Variants of a minibinder against a Saccharomyces TPR protein

The target is the TPR repeat-containing protein associated with Hsp90, from Saccharomyces.

Target sequence: MSQFEKQKEQGNSLFKQGLYREAVHCYDQLITAQPQNPVGYSNKAMALIKLGEYTQAIQMCQQGLRYTSTAEHVAIRSKLQYRLELAQGAVGSVQIPVVEVDELPEGYDRS

Starting binder sequence: SGPDEIVIYRPRKRPMIVAVIRRGGKELLIYAHLQKDGRWEAEKVIDSDGRELSKDEAIVAIDEHLSGVQVENPIMASVLRSILLD

A model of the two together, with the target as the first chain:
Amino acid sequence: MSQFEKQKEQGNSLFKQGLYREAVHCYDQLITAQPQNPVGYSNKAMALIKLGEYTQAIQMCQQGLRYTSTAEHVAIRSKLQYRLELAQGAVGSVQIPVVEVDELPEGYDRS
Amino acid sequence: SGPDEIVIYRPRKRPMIVAVIRRGGKELLIYAHLQKDGRWEAEKVIDSDGRELSKDEAIVAIDEHLSGVQVENPIMASVLRSILLD
């Protein structure tokens, strides 16, 4: 089995365990090894969605879609488009609560 | 990187707010003061590195951090108008 396939399977195992940040690290290695292979971008986007990092997930989907222009990538293109729509929907519905406090949280009182 | 979130902290005893905008692993802080006419006026904008941004830099940072976001909070909308509109 190729080193790429072993790294992908390691990332997928971490993802299934809910260790999404660790999975992102593995998927980054896929992108580094094969920057024109959409698989790394697709897997990273899903992990970023689970982490609530929707803006970064959108960026990954857009980058991965650049490499899905041929017929052999139809399935992965569909995955990337689905993830893109999911992340775009999530980002557009971000709630903006107003939290009344006695004191600003640590780090935000920068007067 | 952390999760995307936007929150406004409003101290009970101070006529001010801090808007915390965390998107794409970057944080933007907007400090604003309540005006007599009910508008919120931004006093300073601080980036992820703790640097106070100029008005021109703040406009760019807001466009980047809020790209694609529907701003439905009236306090946030008032603050953004004070920065983005002359």

Every structure and binding outcome here is a computed prediction, with no experimental measurement behind it.

The first mutant changes arginine 23 to lysine in the binder's second strand, where Arg23 hydrogen-bonds to target Thr55. How is the binding outcome best described?

Result: Predicted binding is essentially unchanged, so the starting design remains the incumbent, the best so far and the basis of the next mutant. Lys23 has no stable target contact, and binder Asp4 also loses its bond to Thr55, suggesting that neither bond matters much.

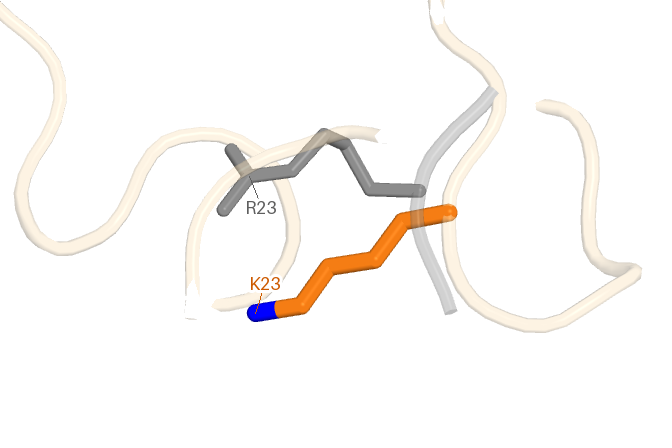
Arginine 23 to lysine, with the old side chain gray and the new orange; target residues, blue in other close-ups, are too distant to appear. In every panel, a dashed line is a polar contact in that particular model; the text counts only contacts that most of the models share.

In the binder's first strand, Ile6 rests against target Val94 and Ile96. What does changing isoleucine 6 to methionine do to binding?

Result: Nothing notable; modelled binding holds steady and the incumbent stays. Met6 touches the same two residues while some contacts elsewhere come and go. Either hydrophobic side chain seems to serve.

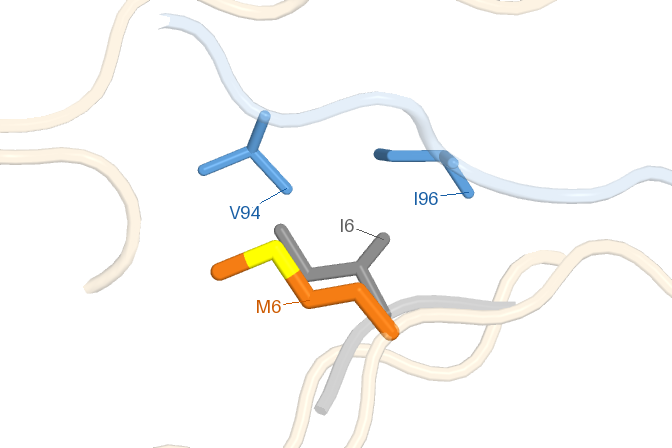
Isoleucine 6 to methionine, beside target Val94 and Ile96.

Binder Asn73, in a loop, lies against target Ile96 and hydrogen-bonds to its backbone. Does changing asparagine 73 to lysine make the binder less effective?

Result: Yes, it is predicted to be less effective, and Asn73 is kept. The mutant cannot be placed reliably on the target, so its contacts are unknown. A long, charged lysine may be unable to reproduce the short amide's backbone bond.

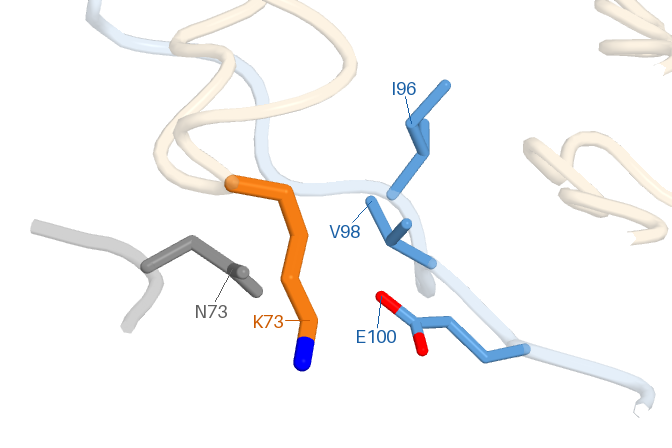
Asparagine 73 to lysine, with target Ile96, Val98 and Glu100.

This mutant combines valine 69 to tyrosine, in a binder loop, with arginine 81 to aspartate, in the second helix. Val69 only grazes target Val91, and Arg81 has no consistent partner. What is the expected effect on binding?

Result: The pair is expected to enhance binding greatly, and the mutant becomes the incumbent. Tyr69 meets target Gly92 and forms a backbone hydrogen bond to target Tyr82. Asp81 sits against target Phe15 and Met46 and makes a salt bridge with Lys50. The binder also shifts, bringing its Arg39 to target Lys16 and its Asp56 and Ile59 to target Ala75. An acid plausibly suits the neighbourhood of Lys50 better than arginine does, but neither replacement can be credited alone.

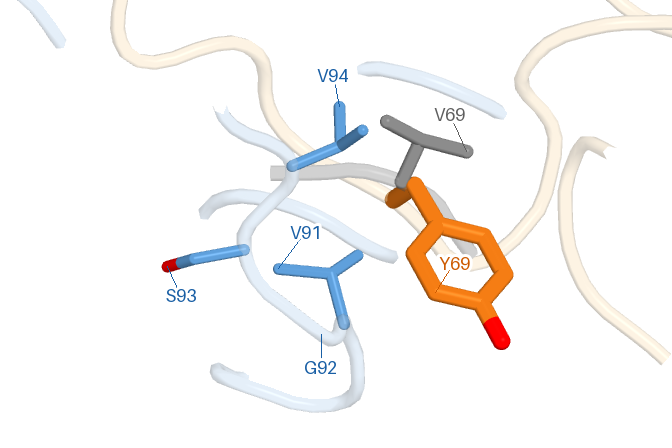
Valine 69 to tyrosine, with target Val91, Gly92, Ser93 and Val94.

Binder Val20, in the second strand, touches target Tyr108, while Leu85, in the binder's tail, nestles among target Asn12, Phe15, Asn43 and Met46. Does a mutant with valine 20 to alanine and leucine 85 to tyrosine retain less affinity than the incumbent?

Result: Yes, its predicted affinity is lower, and both replacements are dropped. Ala20 still reaches Tyr108, though binder Arg22 loses its hydrogen bond there. Tyr85 keeps Met46 and bonds to target Lys16, but leaves Asn12, Phe15 and Asn43. The ring may fit leucine's niche poorly, although the alanine could share the blame.

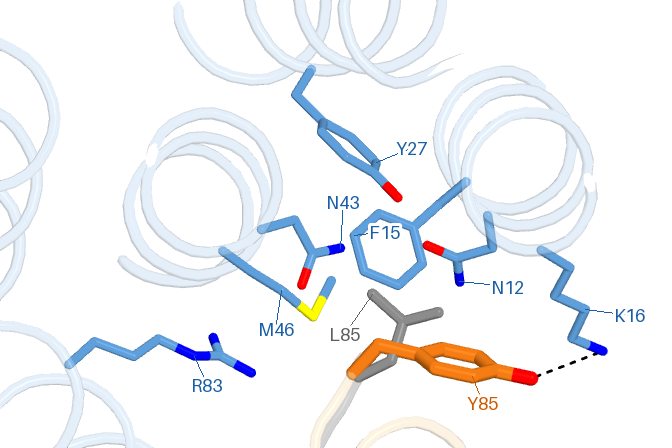
Leucine 85 to tyrosine, among target residues including Asn12, Phe15, Lys16, Asn43 and Met46.

Binder Ile8, in the first strand, packs against target Ile96 and Val98 and pairs its backbone with Pro97 and Val99. How does binding fare on changing isoleucine 8 to tyrosine?

Result: Predicted binding is severely impaired, and the incumbent stands. Tyr8 keeps the same partners, but binder Arg10 loses target Val98, and binder Gly68 loses its bonds to target Glu85 and Gly92. Accommodating the ring may strain the wider interface, though the local contacts do not explain so large a drop.

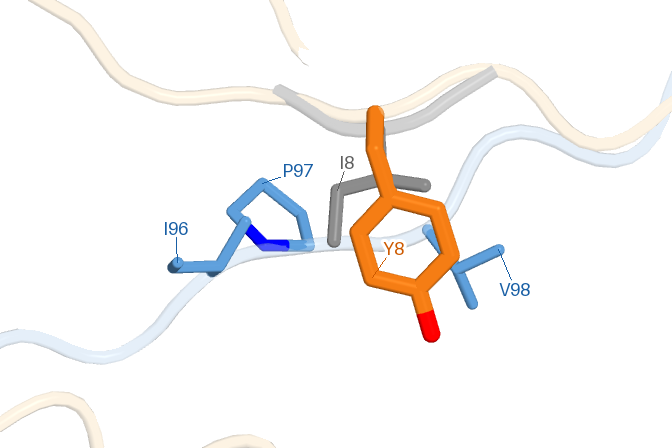
Isoleucine 8 to tyrosine, beside target Ile96, Pro97 and Val98.

Binder Leu85 touches Asn12, Phe15, Asn43 and Met46 on the target's helices. What does changing leucine 85 to valine do to binding?

Result: It weakens predicted binding, so leucine stays. Val85 holds the other partners but no longer reaches Asn43. The shorter side chain probably fills this niche less completely.

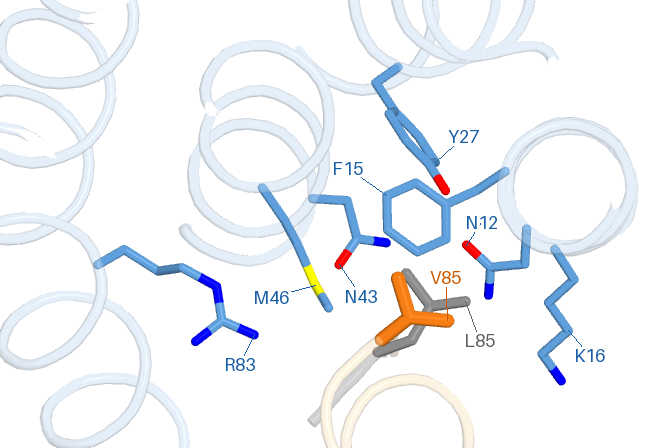
Leucine 85 to valine, among target residues including Asn12, Phe15, Asn43 and Met46.

Binder Ile8 lies against target Ile96 and Val98, and binder Tyr69 contacts target Gly92 and Tyr82. Do isoleucine 8 to leucine and tyrosine 69 to glutamine together render the binder less effective?

Result: Yes, less effective in the prediction, and neither is kept. Leu8 preserves isoleucine's contacts. Gln69 keeps the backbone bond to Tyr82 but leaves Gly92, and neighbouring Gly68 loses its bonds to target Glu85 and Gly92. A looser loop or the altered branching at position 8 could be responsible.

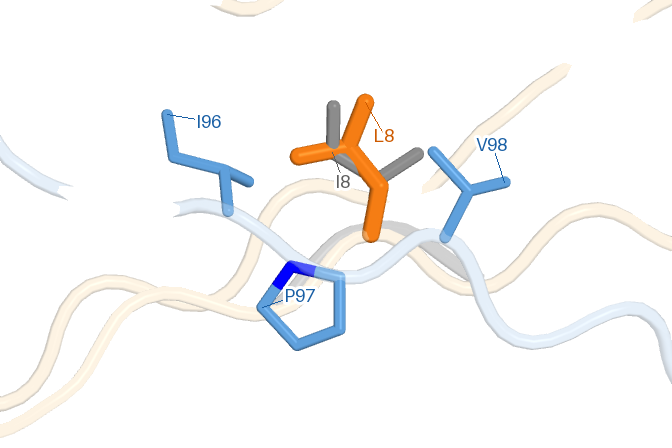
Isoleucine 8 to leucine, beside target Ile96, Pro97 and Val98.

Binder Ile8 engages the target from Ile96 to Val99 through both side chain and backbone. In brief, what is the expected effect of changing isoleucine 8 to tryptophan?

Result: It is expected to diminish binding sharply, and the incumbent remains. No trustworthy arrangement of the complex emerges. As with tyrosine, a bulky ring seems hard to accommodate where the two chains pair.

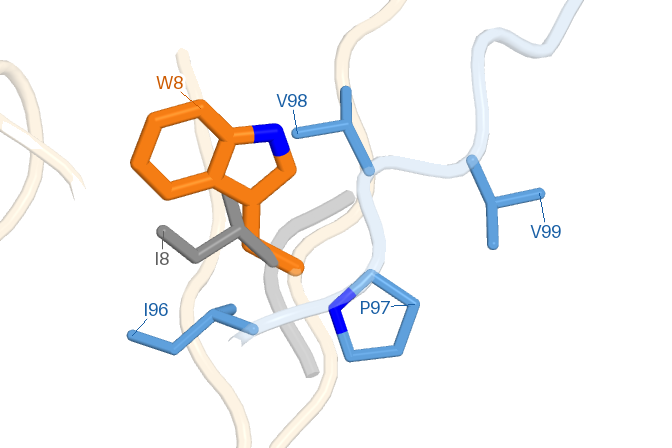
Isoleucine 8 to tryptophan, with target Ile96, Pro97, Val98 and Val99.

Another mutant changes isoleucine 8 to methionine, replacing the binder's branched side chain against target Ile96 and Val98 with an unbranched one. Does it retain less affinity than the incumbent?

Result: Yes, its computed affinity is lower, so Ile8 stays. Met8 pairs with target Val99 and Val101 and touches Glu100, while binder Ile6 moves to target Val98 and Val99. The strand appears to slip by two residues, suggesting that isoleucine's shape helps hold it in register.

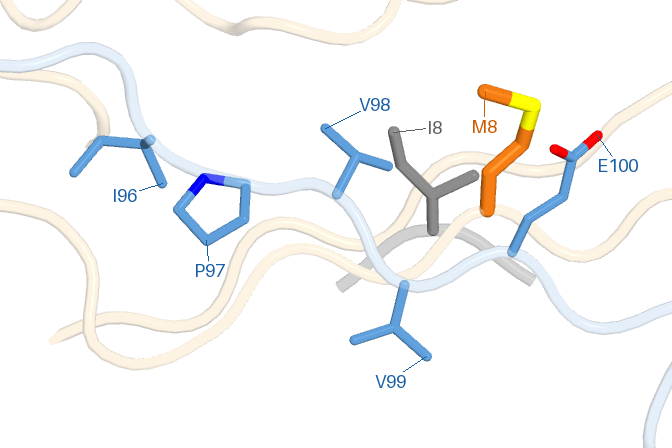
Isoleucine 8 to methionine, with the target stretch from Ile96 to Glu100.

Binder Val20 leans on Tyr108 in the target's tail. What is the binding outcome of changing valine 20 to tryptophan?

Result: Predicted binding is about the same, and valine is retained. Trp20 still touches Tyr108, but binder Arg22 and Glu27 lose their hydrogen bonds to it. The larger surface may offset those losses, or the bonds may be worth little.

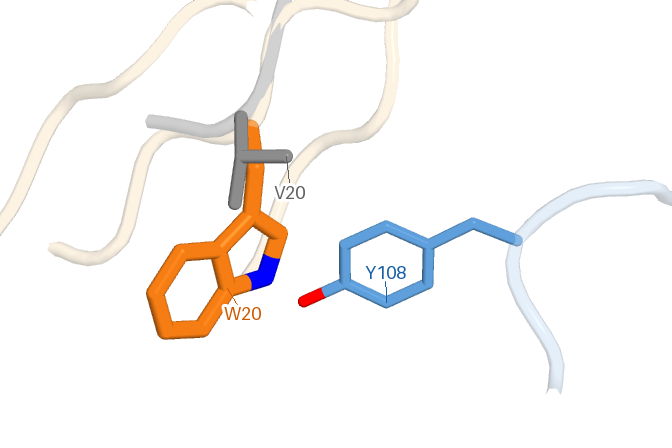
Valine 20 to tryptophan, beside target Tyr108.

In the binder's first strand, Tyr9 contacts target Val99, Pro105 and Tyr108. What does changing tyrosine 9 to isoleucine do to binding?

Result: Modelled binding holds roughly steady, leaving the incumbent in place. Ile9 keeps Pro105 and Tyr108 and trades Val99 for Val101, while binder Val7 picks up Val99. Hydrophobic coverage seems sufficient here, with or without a ring.

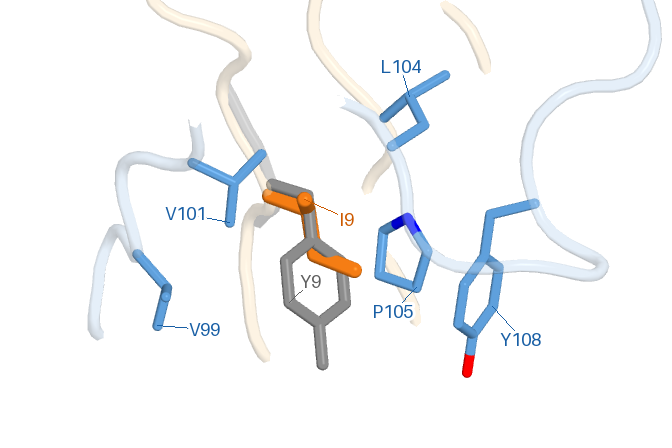
Tyrosine 9 to isoleucine, with target Val99, Val101, Leu104, Pro105 and Tyr108.

Binder Gln70, in a loop, touches target Val91 and Ser93, hydrogen-bonds to Ser93, and pairs its backbone with Gly92 and Val94. Does changing glutamine 70 to arginine render the binder less effective?

Result: No, it is predicted to be far more effective, and this mutant becomes the incumbent. Arg70 keeps Val91 and the backbone pairing but loses Ser93 in this model, and binder Val71 loses target Val94. These contacts do not account for the gain.

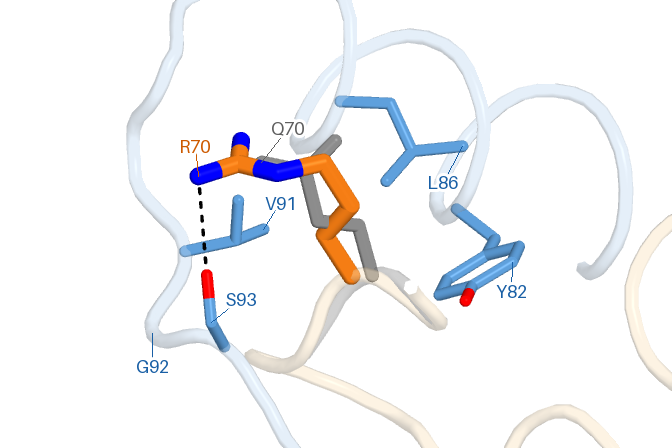
Glutamine 70 to arginine, with target Tyr82, Leu86, Val91, Gly92 and Ser93.

Glu27, in the binder's third strand, lies against target Tyr108 and hydrogen-bonds to it. What effect is expected from changing glutamate 27 to glutamine?

Result: It is expected to have little effect, and Glu27 stays. Gln27 only brushes Tyr108, and binder Asp86 loses touch with target Val39. The bond from position 27 appears dispensable.

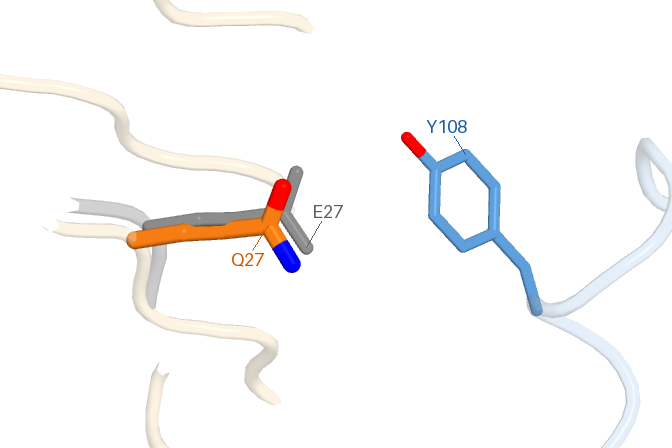
Glutamate 27 to glutamine, beside target Tyr108.

Asp63, in the binder's first helix, touches target Ser78. Does the aspartate 63 to leucine mutant retain less affinity than the incumbent?

Result: No, it is predicted to hold more, and it takes over as incumbent. Leu63 spans target Ser78, Lys79 and Tyr82. Elsewhere, binder Arg14 bonds to target Ser111 and binder Ile75 meets target Val98. Leucine probably suits the tyrosine ring and lysine's hydrocarbon stem better than a short carboxylate, which is costly to remove from water.

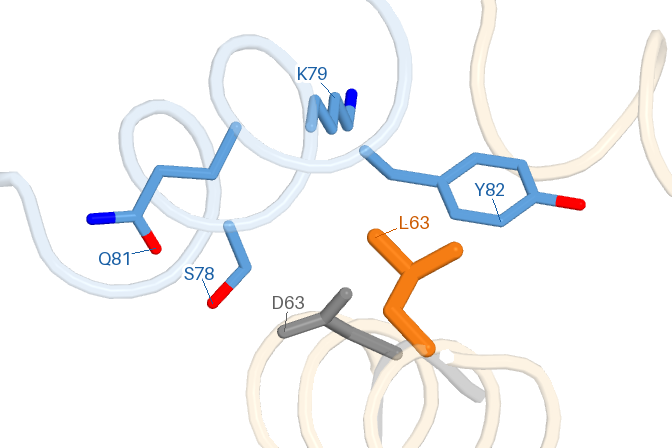
Aspartate 63 to leucine, with target Ser78, Lys79, Gln81 and Tyr82.

Glu41, in the binder's fourth strand, makes only glancing contact with target Lys16. How does binding respond to changing glutamate 41 to histidine?

Result: Predicted binding is essentially unchanged, and the incumbent stands. His41 finds no lasting partner. Binder Arg39 gains a bond to the backbone of Lys16, while binder Arg14 loses its bond to target Ser111. Position 41 seems peripheral.

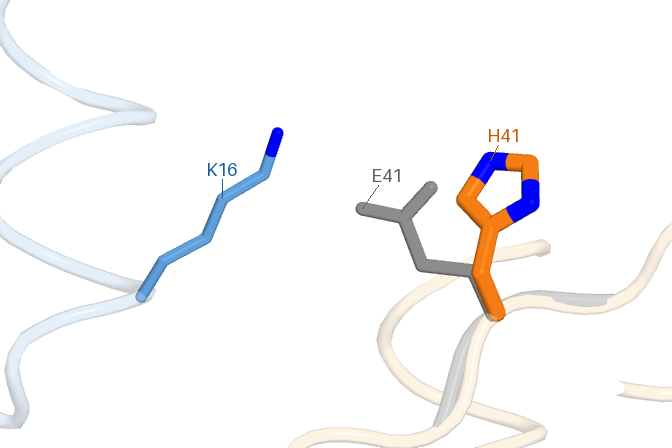
Glutamate 41 to histidine, near target Lys16.

The best design overall carries aspartate 63 to leucine, valine 69 to tyrosine, glutamine 70 to arginine and arginine 81 to aspartate. It is predicted to bind far better than the start, with a confidently modelled interface.

Final binder sequence: SGPDEIVIYRPRKRPMIVAVIRRGGKELLIYAHLQKDGRWEAEKVIDSDGRELSKDEAIVAILEHLSGYRVENPIMASVLDSILLD

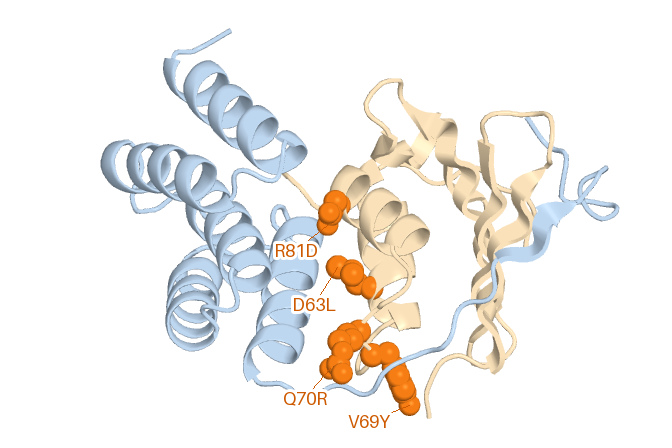
The final complex, with the target pale blue, the binder pale orange and side chains that differ from the start as orange spheres.

What, then, does this target want from a binder? The predictions favour a strand paired with target Pro97 to Val101, with isoleucine at binder position 8 against target Ile96 and Val98, and asparagine at 73 bonding to the nearby backbone. Against the target's helices, they favour leucine at binder positions 63 and 85. They also favour tyrosine at 69 together with aspartate at 81, the latter near target Lys50, and arginine at 70, for reasons the contacts leave open.

Binder positions 6, 9 and 20 each accept another sizeable hydrophobic residue, and the polar replacements at 23, 27 and 41 make little predicted difference. The predictions argue most strongly against tyrosine or tryptophan at 8, and also against methionine there, lysine at 73 and valine at 85. Alanine at 20 with tyrosine at 85, and leucine at 8 with glutamine at 69, are disfavoured as pairs.